The target is bS6, a protein of the bacterial small ribosomal subunit. Its site consists mainly of two helices and neighboring loops, and the binder is an antibody Fv with a heavy chain (HC) and a light chain (LC).

Target sequence: MVSERASKQASKVEDVQLRDYELVVITSPEVEDEKLETTIDNISQFITEKGGIISSVERWGKRRLAYPIKHFMEGSYVLTLFKLKPTLSKELEARLQISEEVLRHLLIKMSS

Starting binder: VH: QVQLVQSGAEVKKPGASVKVSCKASGYTFTDYPINWVRQATGQGLEWMGWITTRYGNTGYAQKFQGRVTMTRNTSISTAYMELSSLRSEDTAVYYCARGLTPLIYTGFDYWGQGTTVTVSS VL: QSVLTQPPSVSAAPGQKVTISCSGSSSNIGTEYVSWYQQLPGTAPKLLIYDNNKRASGIPDRFSGSKSGTSATLGITGLQTGDEADYYCGTLEYSDTLYVVFGGGTKLTVL

Backbone model:
Amino acid sequence: MVSERASKQASKVEDVQLRDYELVVITSPEVEDEKLETTIDNISQFITEKGGIISSVERWGKRRLAYPIKHFMEGSYVLTLFKLKPTLSKELEARLQISEEVLRHLLIKMSS
Amino acid sequence: QVQLVQSGAEVKKPGASVKVSCKASGYTFTDYPINWVRQATGQGLEWMGWITTRYGNTGYAQKFQGRVTMTRNTSISTAYMELSSLRSEDTAVYYCARGLTPLIYTGFDYWGQGTTVTVSS
Amino acid sequence: QSVLTQPPSVSAAPGQKVTISCSGSSSNIGTEYVSWYQQLPGTAPKLLIYDNNKRASGIPDRFSGSKSGTSATLGITGLQTGDEADYYCGTLEYSDTLYVVFGGGTKLTVL
């Protein structure tokens, strides 16, 4: 709670270049809970170390997929709301593509 | 104990291909990407690329794009690097190394013993 | 020519301290974590330092790392003859794709 407000204050100082994003990350059932938490922390760390601001991280748990992805019928969903410079969004996606834990991601630039 | 064991030395002619294997043990193979790094005699380390072992995604250094192919077989915990159109400048020791994470770079904590590839006419 | 610049060699007497520099840019060291590797003659590299300043498992505390701006430094105190090796810095860089870059290496001689 307090750290989220501090992050929002820092974002306001640099807001000219920041945009709002929503990231959905799906991990496969093979990923243990400890590894999932590490993955969440690493995503958040990338965002904050590159000058972004985390608004929220929501763990939605295991859900059935609408269609199989790489033969998995279910996955664990994590939603991150954040601010980041648009030029860094492509780098974030490149890093997610090579992550061992991420089955699929969806990054949406929010209208503001 | 984490161990990466590579295939033996290779002697090749210019224009040929070489495929080096890297068998992992002592950890969950699909939790860590494998990187390939080479070193010519008396020279520095040169990163070639990586492969994610769970899903098989790859990233190659631009210098090797089009000549290198990295693959893996998860059923035997083995990664492979194939380099084609070999030149004498490709003579080097080739290492596989376990990466920690590409999201936040943390380095390569375990290395294979190296595979000497000699390219000579 | 390496993206990361290291001195080609350094030397010091047993028991002394030495530092090895690694100079990069805002696109690598300036925004990314640095790792350091020791390569003893005839062997594979061994991870010494990761995340700028964290020691790998089994590495004695006389090895240390730091980063300031676009430069990183490996420090070695209480030098021993067994520390004679080549030392490399490494980090991640993003331009159009992600890739790993290494320094050119520094040969440490213990006199």

Numbering runs sequentially along each chain rather than by an antibody scheme, and residues without an HC or LC label belong to the target. All structures and binding changes here come from a computer's assessment of each variant's interface, with nothing measured. Each variant is built on and compared with the current lead, initially the starting binder.

How does HC T30N/LC N28D change predicted binding to the target? HC T30 only grazes E100, and LC N28 has no lasting contact.

Prediction: It boosts binding, and the variant becomes the current lead. HC N30 grazes E30 and E100, while LC D28 still has no steady partner, so the contacts do not explain the gain.

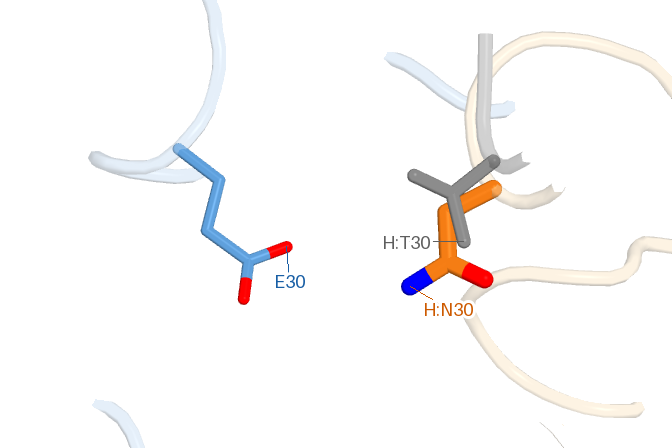
HC T30N is shown near E30, with the old side chain gray, the new one orange and the target residue blue. These views use one predicted model apiece and draw its polar contacts as dashes; the text goes by what most predictions agree on, which may be fewer bonds.

Is the interaction likely to be reinforced by HC R54K/HC N57D/LC T31D? HC R54 forms a salt bridge with E30 and hydrogen bonds with E100. HC N57 bonds to the Q97 backbone, and the LC T31 backbone to K50.

Prediction: No, likely severely undermined. The binder adopts a different pose, with none of the new residues in steady contact. Lysine may be unable to reproduce arginine's network of bonds, though either aspartate could share the blame.

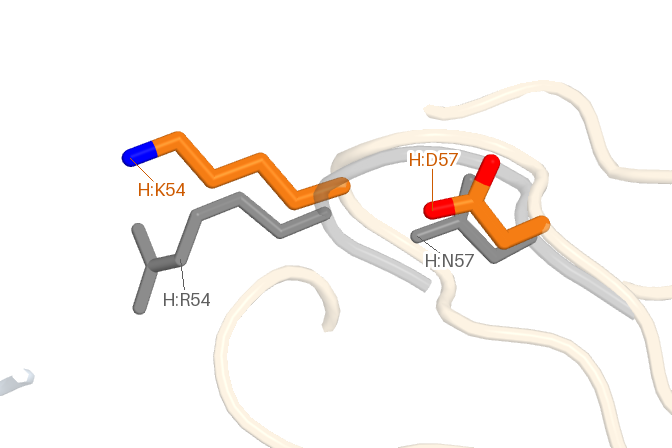
HC R54K/HC N57D is shown with the lead overlaid on the variant's pose.

Is the binder expected to bind better with HC T53S/HC Y105N/LC L98S? HC T53 hydrogen-bonds to E100, HC Y105 brushes R95, and LC L98 rests against A94, R95 and I98.

Prediction: No, far worse. No reliable pose emerges. All three side chains shrink, and losing leucine's nonpolar contact with the helix is one plausible cause.

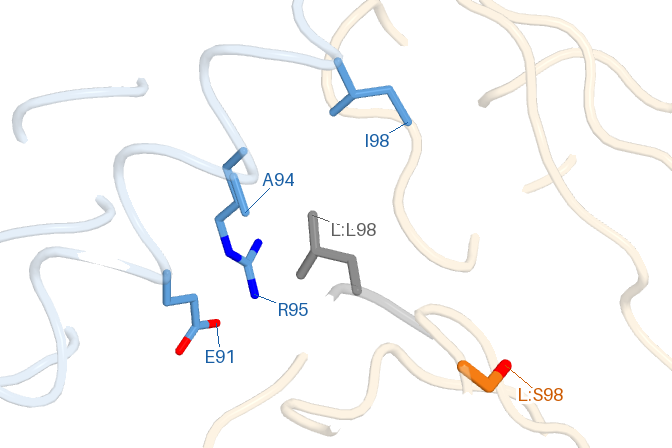
LC L98S is overlaid on the lead's pose beside E91, A94, R95 and I98.

What does HC D31L/HC P33M/HC L103N do to modelled binding? HC D31 lightly touches K35, E100 and E101, and HC P33 lies against E100. HC L103 nestles among N42, I43, R95 and L96, its backbone bonding to R95.

Prediction: It erodes binding sharply. The binder cannot be placed with confidence. Polar asparagine probably suits the partly hydrophobic patch between the helices poorly, but its effect is not isolated.

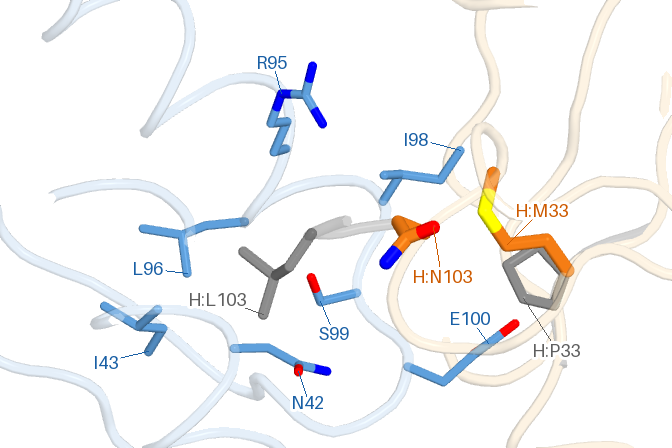
HC P33M/HC L103N is overlaid on the lead's pose near N42, I43, R95, L96 and E100.

Is HC N30T/HC Y55N/HC I104L likely to strengthen the interaction? HC N30 grazes E30 and E100. HC Y55 lies against K70, V102 and L103, with hydrogen bonds to K70 and the L103 backbone, while HC I104 meets N42, Q45 and F46.

Prediction: No, it likely weakens it greatly. There is no dependable pose to inspect. Removing the well-connected tyrosine is the most drastic chemical change, making it the first suspect.

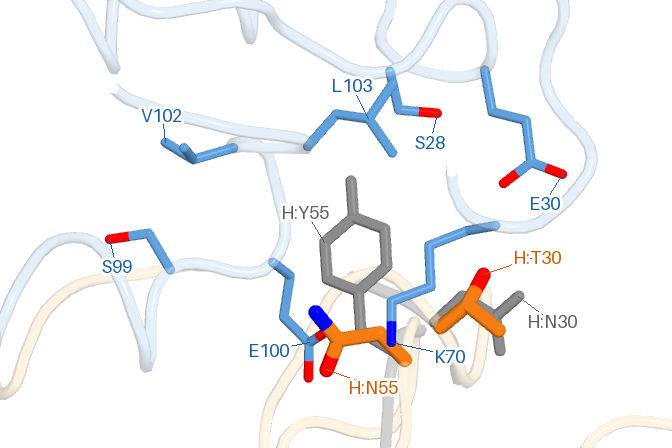
HC N30T/HC Y55N is overlaid on the lead's pose near E30, K70, E100, V102 and L103.

Does the modelled binder bind better with just HC Y55N/HC I104L? Again, the tyrosine contacts K70, V102 and L103, and the isoleucine N42, Q45 and F46.

Prediction: No, far worse. The pose is again uncertain. This pair causes a large loss without HC N30T, although its two members remain unseparated.

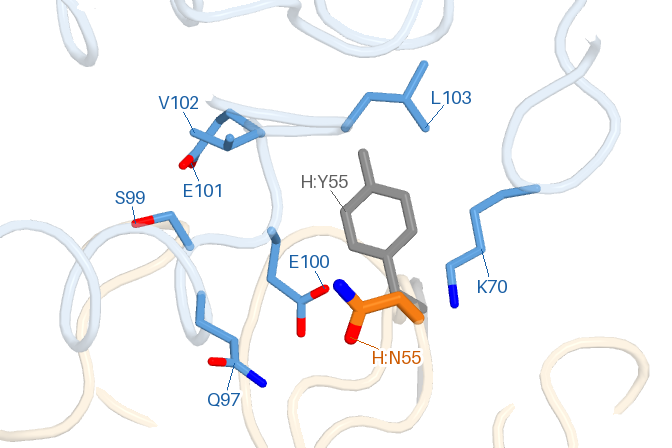
HC Y55N is overlaid on the lead's pose beside K70, Q97, V102 and L103.

How does HC T101Y alter predicted binding? HC T101, in CDR-H3, hydrogen-bonds to N42.

Prediction: It erodes binding. The binder takes another pose, with the tyrosine against W60 and L79, outside the original site. The loop in this lead may be unable to accommodate the bulky ring in its former pose.

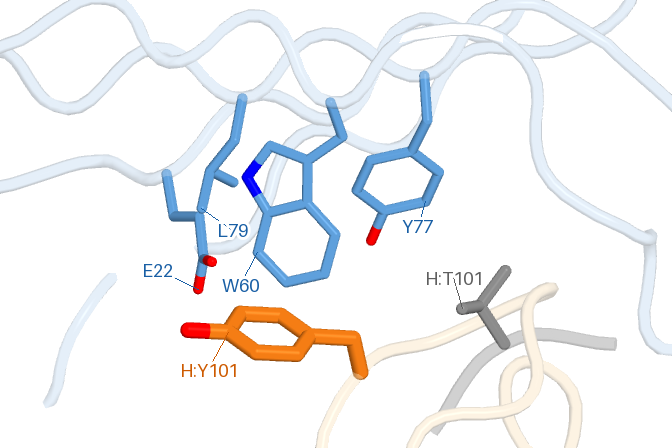
HC T101Y is shown near E22, W60, Y77 and L79, with the lead overlaid on the variant's pose.

Is the interaction likely to be reinforced by HC Y55K? This CDR-H2 tyrosine leans on K70, V102 and L103.

Prediction: Yes, likely reinforced, and HC Y55K joins the current lead. The lysine hydrogen-bonds to the backbones of L96, Q97, S99 and V102, and HC R54 gains contact with S28. Backbone carbonyls at the end of a helix often lack partners, so an ammonium group on a long, flexible side chain probably suits this spot.

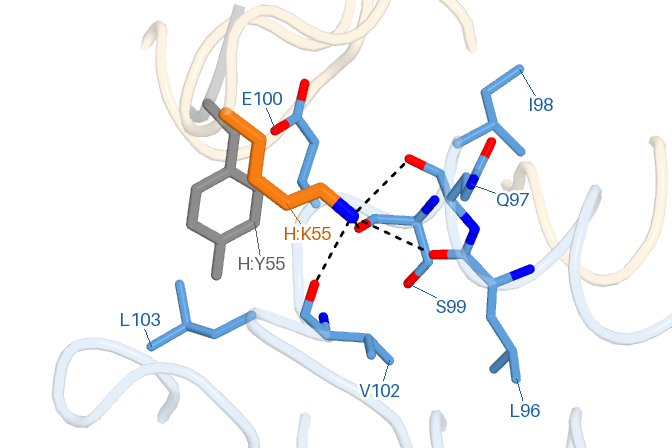
HC Y55K is shown with L96, Q97, S99, V102 and L103.

Is binding expected to improve with HC Y32H/HC I104L? HC Y32 skims E100, and HC I104 now sits against N42 and Q45.

Prediction: No, it stays about the same, and neither replacement is kept. The histidine also skims E100, while the leucine retains both contacts and adds F46. Leucine's apparent acceptability suggests that HC Y55N drove the earlier losses, perhaps because asparagine has neither tyrosine's surface nor lysine's reach and charge.

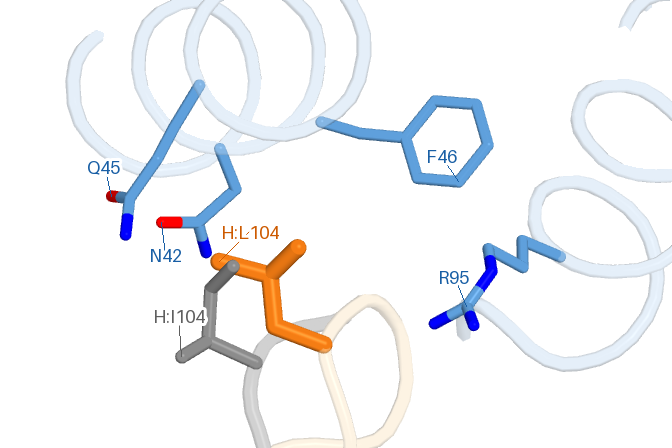
HC I104L is shown with N42, Q45, F46 and R95.

With HC K55 in place, how does HC T101Y change computed binding? In this lead, HC T101 makes only glancing contact with N42.

Prediction: It erodes binding severely. The pose shifts, and the tyrosine lies against L65, Y67 and I69 while bonding to the P68 backbone. Once more the ring ends up away from N42, suggesting that it fits poorly with its present neighbors.

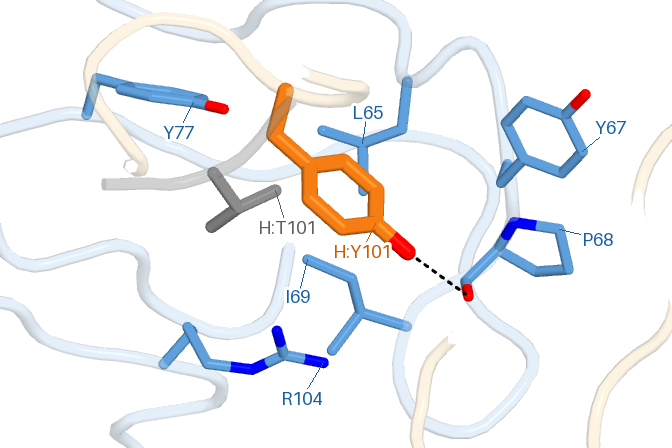
HC T101Y is shown near L65, Y67, P68 and I69, with the lead overlaid on the variant's pose.

Is HC P33T/HC I104S likely to reinforce the interaction? HC P33 rests on E100, and HC I104 on N42 and Q45.

Prediction: No, it likely undermines it. The threonine keeps the E100 contact, but the serine leaves N42 and Q45 and merely brushes R95. That lost packing is the likelier cause, and new HC K55 contacts with V102 and L103 apparently do not compensate.

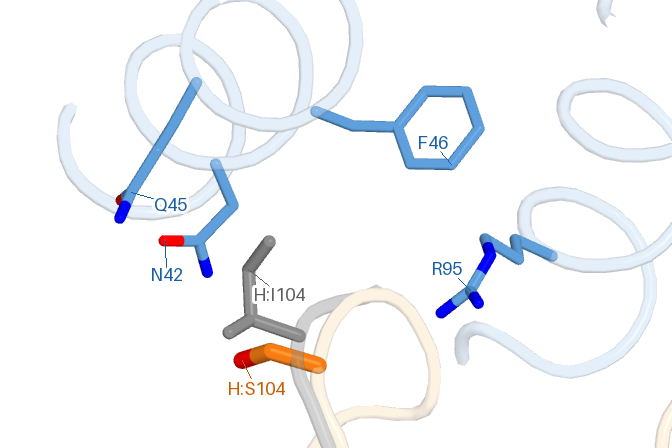
HC I104S is shown with N42, Q45, F46 and R95.

Is the binder predicted to bind better with HC N30Y? HC N30, in CDR-H1, scarcely reaches E100.

Prediction: No, about the same, so the current lead stands. The tyrosine only grazes E30 and E100. This position seems too peripheral for a larger side chain to add much.

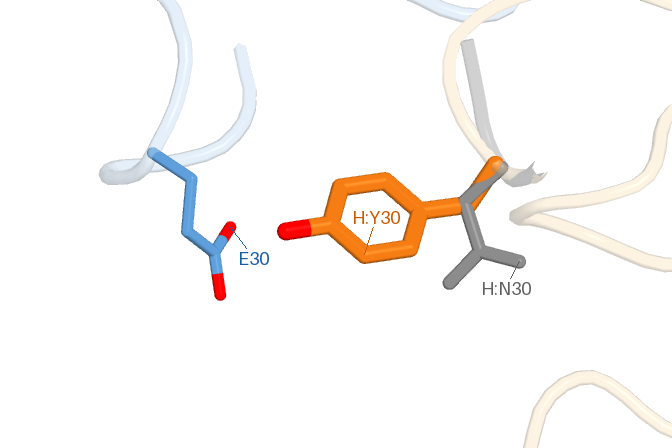
HC N30Y is shown near E30.

What does HC G99M/HC T101Y/HC I104L do to predicted binding? All three lie in CDR-H3, where HC G99 has no stable contact, HC T101 brushes N42, and HC I104 sits against N42 and Q45.

Prediction: It boosts binding, and all three replacements are carried forward. The methionine packs against I98, the tyrosine stays lightly beside N42, and the leucine covers N42, Q45 and F46. LC Y94 gains contact with A94, while HC D31 loses a salt bridge to K35. The added hydrophobic contact may anchor the loop so that a previously harmful tyrosine is tolerated, but no variant tests methionine alone.

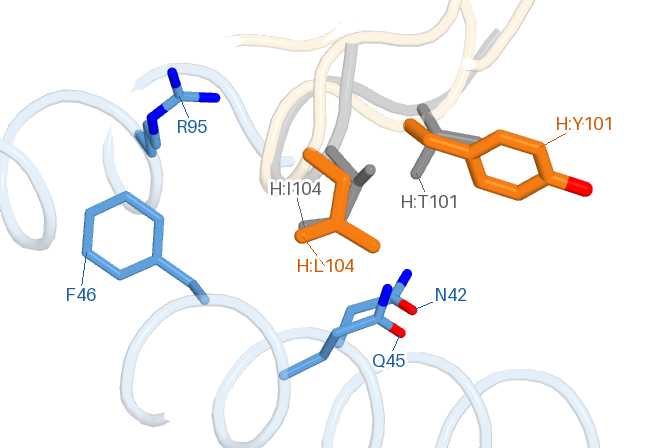
HC T101Y/HC I104L is shown with N42, Q45, F46 and R95.

Is the interaction likely to be strengthened by HC P33R/LC Y33L? HC P33 lies against I98 and E100, and LC Y33 hydrogen-bonds to Q45 and E49.

Prediction: No, likely much weakened. The binder docks differently, with the arginine forming a salt bridge to E22 and the leucine just reaching R104. Arginine may be too large for proline's place despite the nearby negative charge, and leucine cannot make tyrosine's side-chain hydrogen bonds.

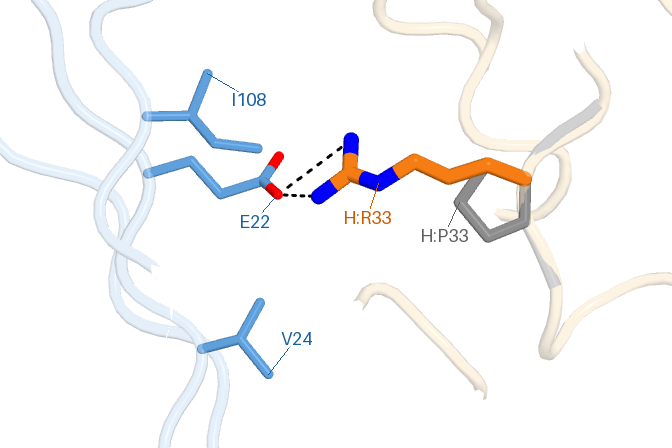
HC P33R is shown near E22, V24 and I108, with the lead overlaid on the variant's pose.

Does the modelled binder bind better with HC N30T/LC I29D? HC N30 skims E30 and E100, and LC I29, in CDR-L1, has no persistent contact.

Prediction: Yes, better, and this becomes the current lead. The restored threonine grazes E100 and the aspartate T87. As the pose shifts, HC D31 regains its salt bridge with K35 and HC Y101 bonds to E101. However, HC R54 leaves S28 and approaches the like-charged K35, and the hydrogen bonds from HC K55 to L96 and HC L103 to R95 disappear. The benefit may come from this overall resettling, since the replaced residues touch so little.

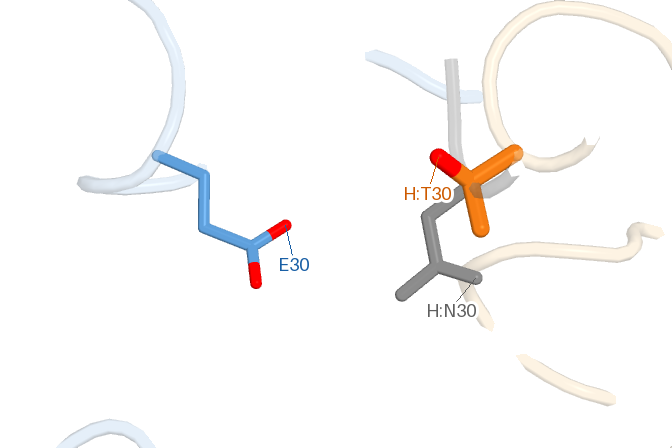
HC N30T is shown near E30.

How does HC T52N/HC N57E/LC G30M change computed binding? HC T52 presses against I98 and E100, while HC N57 and LC G30 lightly touch K70 and E91, respectively.

Prediction: It erodes binding greatly. In a different pose, HC N52 lies against Y67, HC E57 grazes it, and LC M30 has no steady partner. Disturbing the fit around I98 and E100 is a plausible cause, though any of the three could contribute.

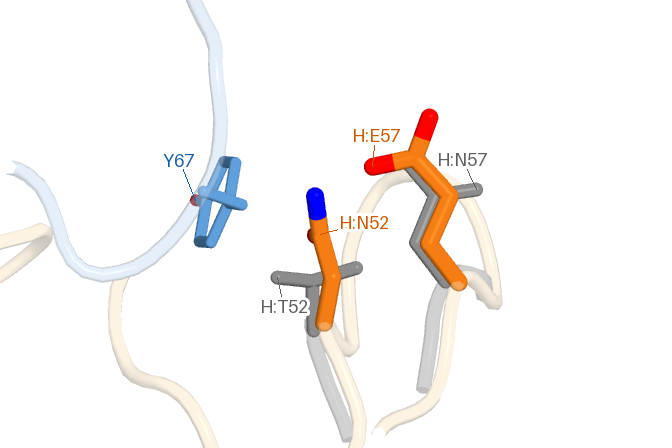
HC T52N/HC N57E is shown near Y67, with the lead overlaid on the variant's pose.

The best design overall carries HC Y55K/HC G99M/HC T101Y/HC I104L/LC N28D/LC I29D. It is predicted to bind far better than the starting binder, through a confidently modelled interface.

Final binder: VH: QVQLVQSGAEVKKPGASVKVSCKASGYTFTDYPINWVRQATGQGLEWMGWITTRKGNTGYAQKFQGRVTMTRNTSISTAYMELSSLRSEDTAVYYCARMLYPLLYTGFDYWGQGTTVTVSS VL: QSVLTQPPSVSAAPGQKVTISCSGSSSDDGTEYVSWYQQLPGTAPKLLIYDNNKRASGIPDRFSGSKSGTSATLGITGLQTGDEADYYCGTLEYSDTLYVVFGGGTKLTVL

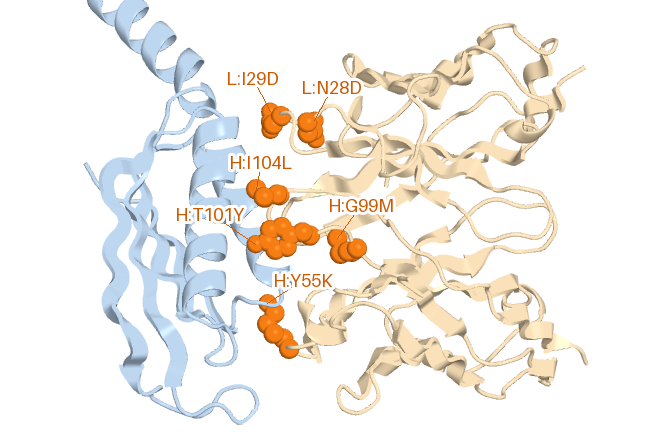
The final complex is shown with the target pale blue, the binder pale orange and side chains that differ from the start as orange spheres.

The predictions favor a binder that surrounds I98 with nonpolar surface, here from HC W50, HC M99, HC P102 and LC L98, and meets the adjoining loop with hydrogen bonds. Compact HC P33 and HC T52 fit against E100, HC T53 and HC R54 bond to it, and the arginine also pairs with E30. At HC position 55, lysine reaching the target's backbone is preferred to tyrosine, the only gain traced to a single replacement.

Along the helices, the predictions favor aliphatic side chains at HC positions 103 and 104, with LC Y33 and LC Y94 against E91. Tyrosine at HC position 101 is favored only in the company of HC M99 and HC L104, and the CDR-L1 aspartates accompany gains without clear contacts of their own. The changes to avoid, mostly inferred from combined replacements, are short polar residues at HC positions 55, 103 and 104 or LC position 98, bulky ones at HC position 33, and disruption of the CDR-H2 contacts with E100.